The starting design was an antibody Fv modelled against a bacterial gliding motility-associated C-terminal domain-containing protein, of which the sequence shown may be a single domain. It sat over one target loop and the neighbouring strands, with all six CDRs taking part.

Target sequence: MLICRIPEGISPNNDGFNDTFELKGYDVKSLKIYNRYGKLVYSSTNYADNWDGRSNNGDKLPVGTYYYHMIYNENAVKTGWVYVNY

Starting design: VH: EVQLVESGGGLIQPGGSLRLSCVVSGFTKSYGRESWIRQAPGKGLEWVSVIVVGDITGYADSVKGRFTISRDSSQNTLYLQMNSLRAEDTAVYYCARADEEYHAWGQGTLVTVSS VL: DIQMTQSPSPLSASVGDRVTITCQASQDISDHLNWYQQKPGKAPKLLIHDADTLEAGVPSRFSGSGSGTDFTFTISSLQPEDIATYYCQQDVHITQTFGGGTKVEIK

Folding the sequences together gives this model.
């Protein structure tokens, strides 16, 4: 039995801990990340557990809360928040 | 310019239900954070609820399970469904919208919950 | 929930005085702190967003500073029309919170 927990935060400072948004146990087909106003800032298909708090353009996003929308496994949807602090 | 107009306030008995509406116009972004904030007579501002993108929503603990925020994009209207109303829900209710360019509030609508 | 502690409340000052209001967050909120002015019978008006950025049309006597947990709002020279209650508000998290407010009066 696999128990999966979605992290509530990441700290992308390259110390080897919580550097990326890891969604272990989820087969994430689509991940979208929105800022506090609901603006899309990052998206990925077949997500590889590698979002490090940057936009798709590579720009470092401001510290704060971001909102995720993920489609995983067959077609399940999950939303929530994740805090980014460097 | 972004304008917000609330309606639907009034006098209701405890345990009753009421739906507030907020018509939003003048925004140019396809996104925006929309919120309800209330102010009891003589008191400060209290955040009630927010809707961000899709169905990502948040609620103050005092209203969870009783209030539901929603919006109808085709009518540019934000709603607050208030069930199981209590005397302490008496307040002026404001709607607000924010994006990276504009932050705007409505004028408020009064909800009075009293026997 | 993030607690916002605002002081002083209330505040009396003379026309021309420098007025300082502080707001302290219970945890790091970066610069995601807004300042509102509310006059009696009116809706709140945003003056400053993201700690230090003045909204368009807001007089330059208003300013804000800070990051993390400690924030300051300043009116450099109090005017009669500045009689109002001022609120800080964090929007770093989906559950927003307001400070308790500071009522500014002319003595």
């Amino acid at each position: 039995m696999l128990i999966c927990r979605i992290p509530e935060g990441i700290s992308p400072n390259n110390d080897g801990f919580n550097d990326t948004f890891e969604l272990k146990g989820y087969d994430v087909k689509s991940l979208k990340i929105y800022n506090r106003y609901g603006k899309l800032v990052y998206s990925s298909t077949n997500y590889a557990d590698n979002w490090d708090g940057r936009s798709n353009n590579g720009d470092k996003l401001p510290v704060g809360t971001y909102y995720y929308h993920m489609i995983y496994n067959e077609n399940a949807v999950k939303t929530g928040w994740v805090y980014v602090n460097y | 310019e972004v304008q917000l107009v609330e309606s639907g306030g009034g006098l209701i008995q405890p345990g009753g239900s009421l739906r507030l509406s907020c018509v939003v116009s003048g925004f140019t972004k396809s996104y925006g954070r929309e919120s309800w904030i209330r102010q009891a007579p003589g008191k400060g501002l209290e955040w009630v609820s927010v809707i961000v993108v899709g169905d990502i929503t948040g609620y103050a603990d005092s209203v969870k399970g009783r209030f539901t925020i929603s919006r109808d994009s085709s009518q540019n209207t934000l709603y607050l469904q208030m069930n199981s109303l209590r005397a302490e829900d008496t307040a002026v209710y404001y709607c607000a919208r924010a994006d990276e360019e504009y932050h705007a509030w409505g004028q408020g609508t009064l909800v009075t919950v009293s026997s | 929930d993030i607690q916002m502690t605002q002081s002083p409340s209330p505040l009396s000052a003379s026309v021309g005085d420098r007025v300082t209001i502080t707001c302290q967050a219970s945890q790091d909120i970066s610069d995601h702190l807004n300042w509102y002015q509310q006059k009696p019978g009116k809706a709140p008006k945003l003056l400053i967003h993201d700690a230090d950025t003045l909204e368009a049309g807001v007089p330059s006597r208003f300013s804000g500073s800070g990051s993390g947990t400690d924030f300051t709002f300043t009116i450099s020279s109090l005017q009669p029309e500045d009689i109002a209650t001022y609120y800080c508000q964090q929007d770093v998290h989906i559950t927003q919170t307001f400070g308790g407010g500071t009522k500014v009066e002319i003595k």

All structures and binding effects described here were computed by structure prediction, and none was measured at the bench. Residues are numbered sequentially along each chain, not by an antibody scheme, and binder residues are marked VH or VL.

In the target loop, Y37 lay among VH Y31, R33, A98, E100 and H103 and formed a main-chain hydrogen bond with VH G32. Beside it, target R36 made salt bridges with VL D50 and D91 and a hydrogen bond with VL H32, although the like charge of VH R33 was close by. On the strands, VH V52, V53 and I56 covered a patch formed by target Y34, Y67 and T79, while VL V92, H93 and I94 ran along target T65, Y67 and Y83. Each round was compared with the parent sequence, meaning the best design up to that point.

Round 1 tested VH G32S in CDR-H1, adding a small polar side chain to the glycine whose backbone bonded to that of target Y37. The variant was predicted to bind more weakly and was dropped. It could not be placed reliably on the target, so its contacts were unknown. Glycine needs little room and allows unusual backbone angles, and either property may have mattered here.

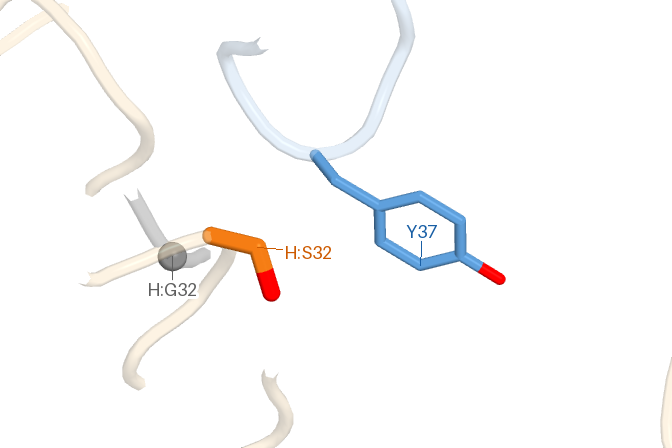
VH G32S is overlaid on the parent pose near target Y37, with the old residue in gray, the new one in orange and the target in blue. Dashes in these pictures mark polar contacts in a single prediction; the text counts only contacts that most of the models share.

In round 2, VH E100Q removed the charge from a CDR-H3 glutamate that rested against target Y37 and formed a salt bridge with target K39. Predicted binding was essentially unchanged, and the parent sequence was kept. The Fv took a different pose, in which VH Q100 hydrogen-bonded to the backbone of target R5 and E22 and touched target P7 and K24. Because the pose moved, the tie said little about the value of the original salt bridge.

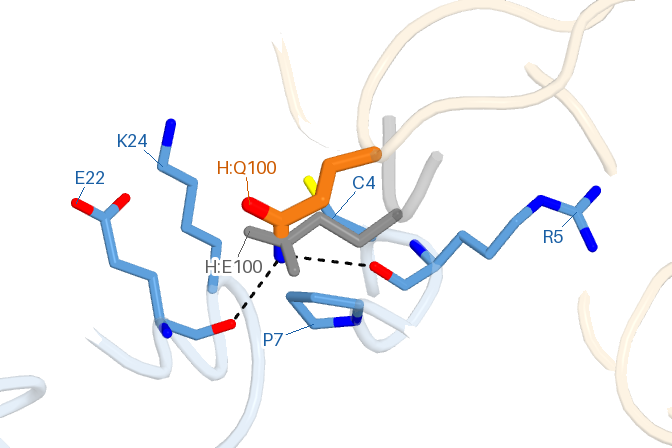
VH E100Q is shown with target C4, R5, P7, E22 and K24, with the parent overlaid on the variant's pose.

Round 3 made VH D99H at the adjacent CDR-H3 position, where the aspartate only grazed target Y37. The prediction was for weaker binding, and the substitution was set aside. No dependable pose emerged. So slight a contact did not explain the loss, although the aspartate may have helped to shape its own loop.

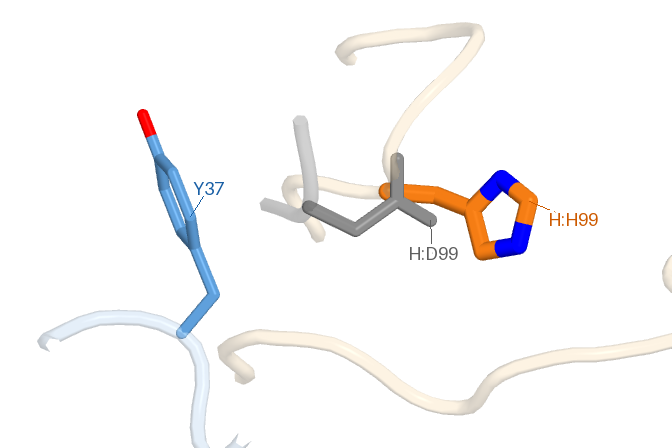
VH D99H is overlaid on the parent pose beside target Y37.

Round 4 introduced VL D91S in CDR-L3, replacing an aspartate that was salt-bridged to target R36. This Fv was predicted to bind more weakly, so the aspartate stayed. The variant's placement was uncertain. Serine is shorter and neutral, and it probably could not replace a carboxylate next to an arginine that already had the positive VH R33 nearby.

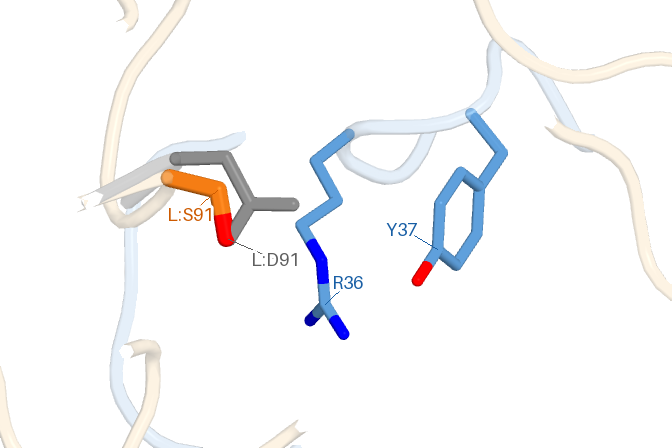
VL D91S is overlaid on the parent pose with target R36 and Y37.

In round 5, VH Y31F removed the hydroxyl from a CDR-H1 tyrosine lying across target Y37, G38 and K39. Binding was computed to be weaker, and the tyrosine was retained. The model settled on no trustworthy arrangement. Since phenylalanine preserves the ring, the hydroxyl appeared to matter, perhaps by suiting the polar surroundings of the loop, but no specific hydrogen bond accounted for this.

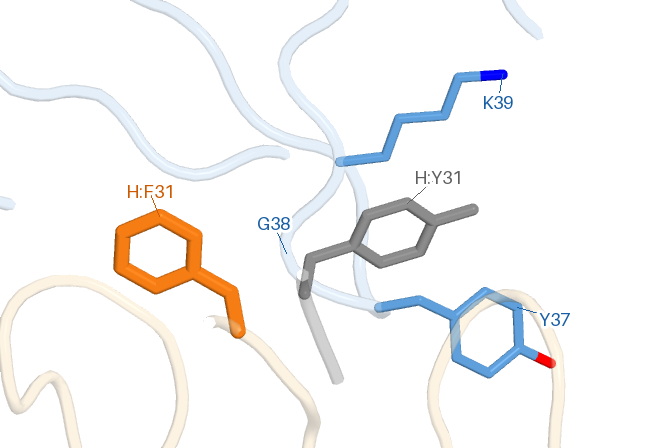
VH Y31F is shown with target Y37, G38 and K39.

Round 6 examined VH S30D, at a CDR-H1 serine with no consistent contact to the target. The variant was predicted to bind more tightly and became the parent sequence. The aspartate made no lasting contact either, so direct interactions did not explain the gain. Longer-range attraction to the basic target loop, or an effect on the shape of CDR-H1, was possible.

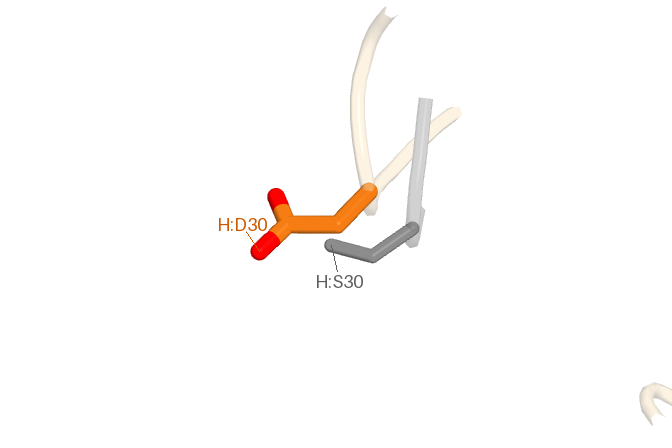
VH S30D is shown with no target residue near enough to be drawn.

In round 7, VL D28E lengthened an acidic CDR-L1 side chain that just brushed target Y83. It made no appreciable difference to predicted binding and was not carried forward. The glutamate touched target Y83 just as lightly, suggesting that this position on the rim had room for either acid.

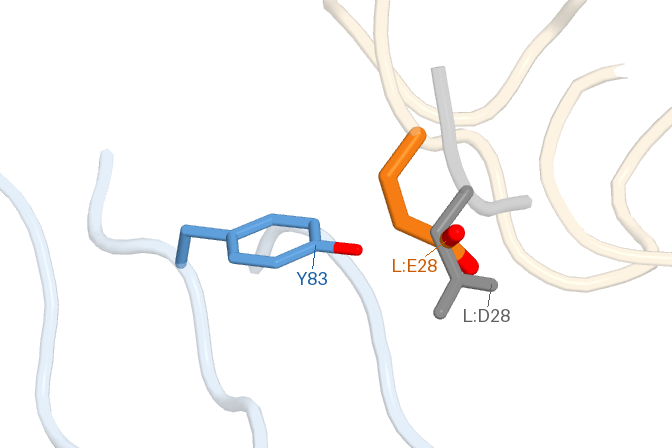
VL D28E is shown next to target Y83.

Round 8 tested VL E55Q, exchanging acid for amide at a CDR-L2 residue that had no regular partner on the target. Tighter binding was predicted, and the substitution joined VH S30D in the parent sequence. The glutamine also lacked a stable contact, leaving the cause unclear. This change removed a negative charge whereas VH S30D had added one, so net charge alone was unlikely to explain both.

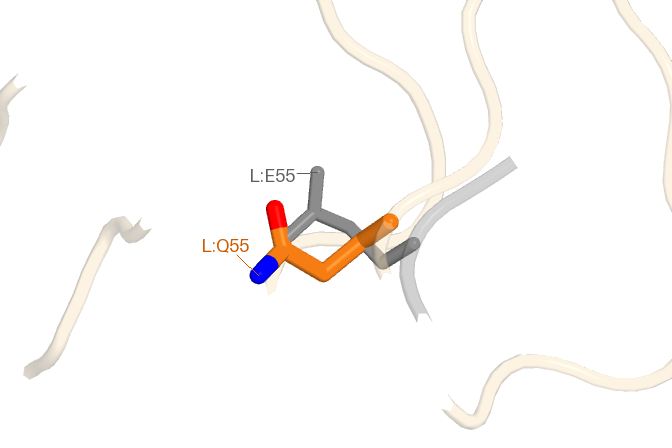
VL E55Q is shown with the parent overlaid on the variant's pose and no target residue within drawing range.

Round 9 placed a large aliphatic side chain in CDR-H1 with VH G32L, at the glycine that bonded to the main chain of target Y37. The Fv was predicted to bind far more weakly and was discarded. The leucine only skimmed target Y37, the backbone bond was gone, and VL H93 lost its hydrogen bond to target T65. The added bulk probably pushed CDR-H1 off the target loop, with effects reaching the light chain.

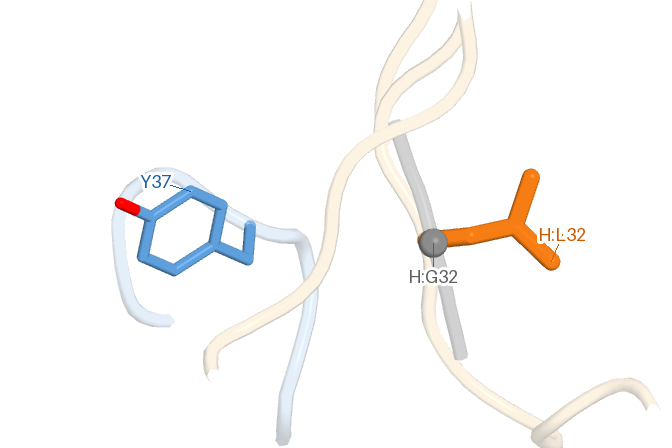
VH G32L is shown beside target Y37.

Round 10 made VL H93Y in CDR-L3. In the current parent, this histidine hydrogen-bonded to target T65, made a backbone hydrogen bond to target Y67 and leaned on target W81. Modelled binding weakened, and the histidine was kept. The tyrosine lay against target Y83 in place of those contacts, and VL H32 lost its hydrogen bond to target R36. The compact imidazole apparently offered a bonding geometry that the longer phenol could not reproduce.

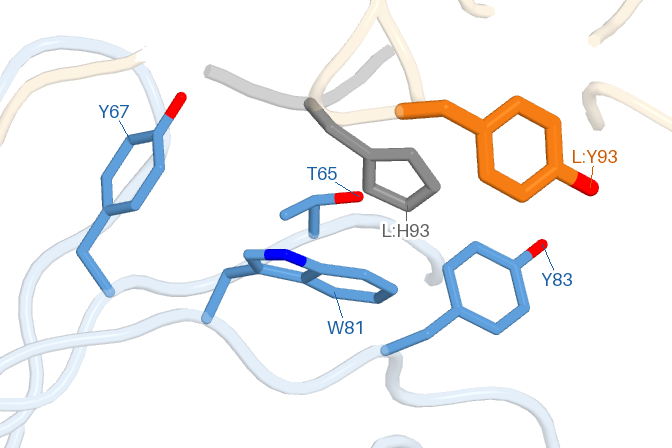
VL H93Y is shown among target T65, Y67, W81 and Y83.

In round 11, VH I56Y replaced a CDR-H2 isoleucine that sat on target Y67 and T79. The resulting design was predicted to bind more weakly and was not pursued. The tyrosine still met target Y67 but no longer T79, while VL S30 gained a contact with target V63. A branched aliphatic side chain seemed to fit this strand surface better than a long, flat ring.

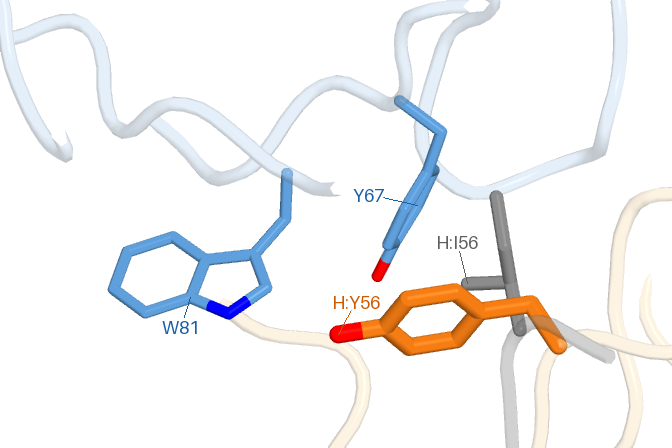
VH I56Y is shown with target Y67 and W81, with the parent overlaid on the variant's pose.

Round 12 tested VH E100Y. By this stage the parent's glutamate hydrogen-bonded to target N35 while still resting on target Y37. Predicted binding stayed about level, and the parent sequence stood. The pose changed, with the tyrosine against target C4, P7, E22 and K24 and its backbone bonded to that of target R5. Both neutral replacements had thus ended up on the same alternative patch, suggesting that the glutamate helped to specify where the Fv sat.

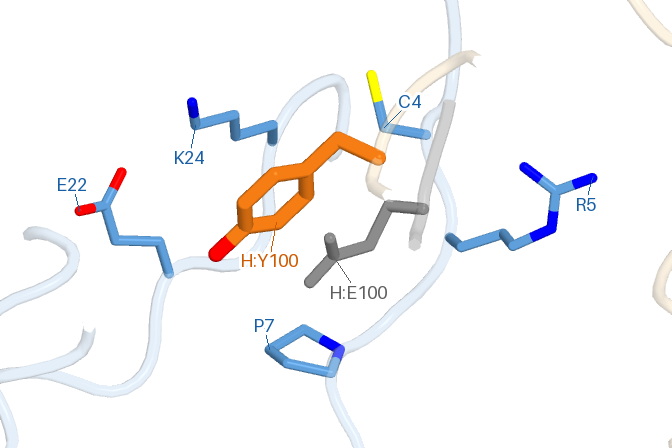
VH E100Y is shown with target C4, R5, P7, E22 and K24, with the parent superposed on the variant's pose.

In round 13, VH G32V put a β-branched residue at the glycine paired with the backbone of target Y37. Predicted binding fell sharply, and the glycine remained. Valine preserved the backbone bond, and VH E100 regained its salt bridge to target K39, but VH Y31 lost its packing against target Y37. Keeping the hydrogen bond was therefore not enough. Taken together, serine, leucine and valine pointed to a site with little room for a side chain, or to a backbone shape best suited to glycine.

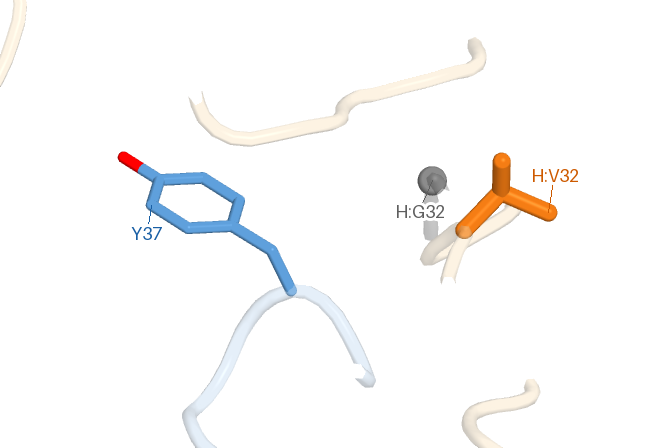
VH G32V is shown with target Y37.

Round 14 introduced VL S30G, removing a CDR-L1 side chain that hydrogen-bonded to target Y83. This variant was predicted to bind more tightly and was adopted as the parent sequence. The glycine had no persistent contact with the target, so no new interaction explained the gain. A hydrogen bond at the rim competes with water and may be worth little, and glycine may have let the loop settle more comfortably.

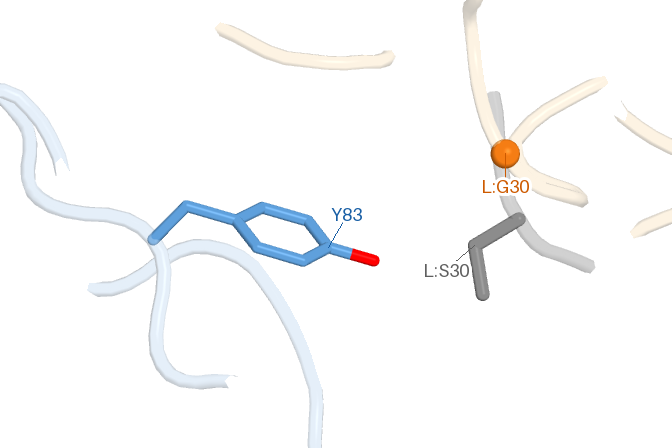
VL S30G is shown near target Y83.

In round 15, VH V52M lengthened a CDR-H2 side chain that abutted target Y67. Much weaker binding was predicted, and the valine was retained. The methionine reached target Y37 and G38 as well as Y67, but the hydrogen bond from VL H93 to target T65 disappeared. The extra contacts probably reflected crowding against the target loop, which disturbed the fit elsewhere.

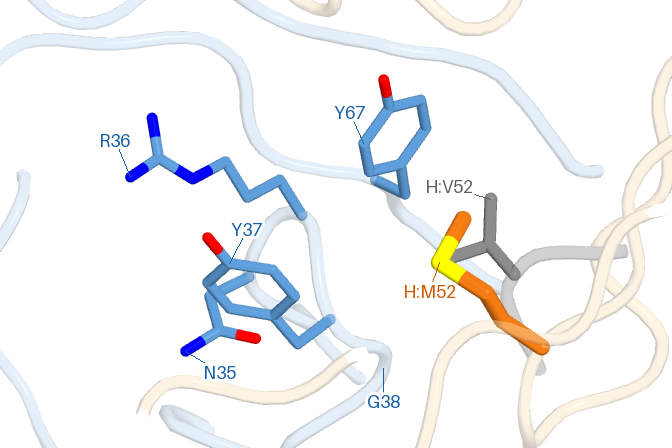
VH V52M is shown with target N35, R36, Y37, G38 and Y67.

The best design overall was VH S30D + VL E55Q + VL S30G. It was predicted to bind far more tightly than the starting design, with moderate confidence in the modelled interface.

Final design: VH: EVQLVESGGGLIQPGGSLRLSCVVSGFTKDYGRESWIRQAPGKGLEWVSVIVVGDITGYADSVKGRFTISRDSSQNTLYLQMNSLRAEDTAVYYCARADEEYHAWGQGTLVTVSS VL: DIQMTQSPSPLSASVGDRVTITCQASQDIGDHLNWYQQKPGKAPKLLIHDADTLQAGVPSRFSGSGSGTDFTFTISSLQPEDIATYYCQQDVHITQTFGGGTKVEIK

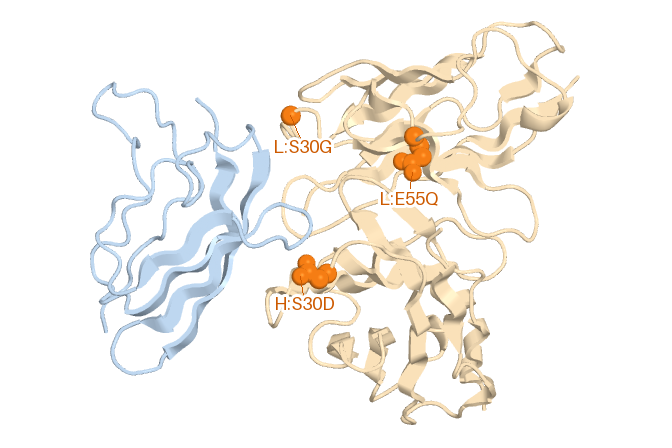
The whole final complex is shown with the target in pale blue, the binder in pale orange and the residues that differ from the start as orange spheres.

For this target, the predictions favored a binder that enclosed the loop bearing R36 and Y37. Target R36 was met by carboxylates at VL 50 and 91, of which only the latter was tested, and by a hydrogen bond from VL H32. Target Y37 called for tyrosine at VH 31 and glycine at VH 32, allowing a close approach between backbones, while glutamate at VH 100 appeared to keep the Fv in this pose. On the strands, the favored side chains were compact: branched aliphatics at VH 52 and 56 against target Y67, and a hydrogen-bonding histidine at VL 93 beside target T65 and W81.

The predictions disfavored adding bulk within this core, removing the acid at VL 91 or the hydroxyl at VH 31, and replacing VH D99 with histidine. The computed gains all came from the periphery, with aspartate at VH 30, glutamine at VL 55 and glycine at VL 30, none of which held a steady contact with the target.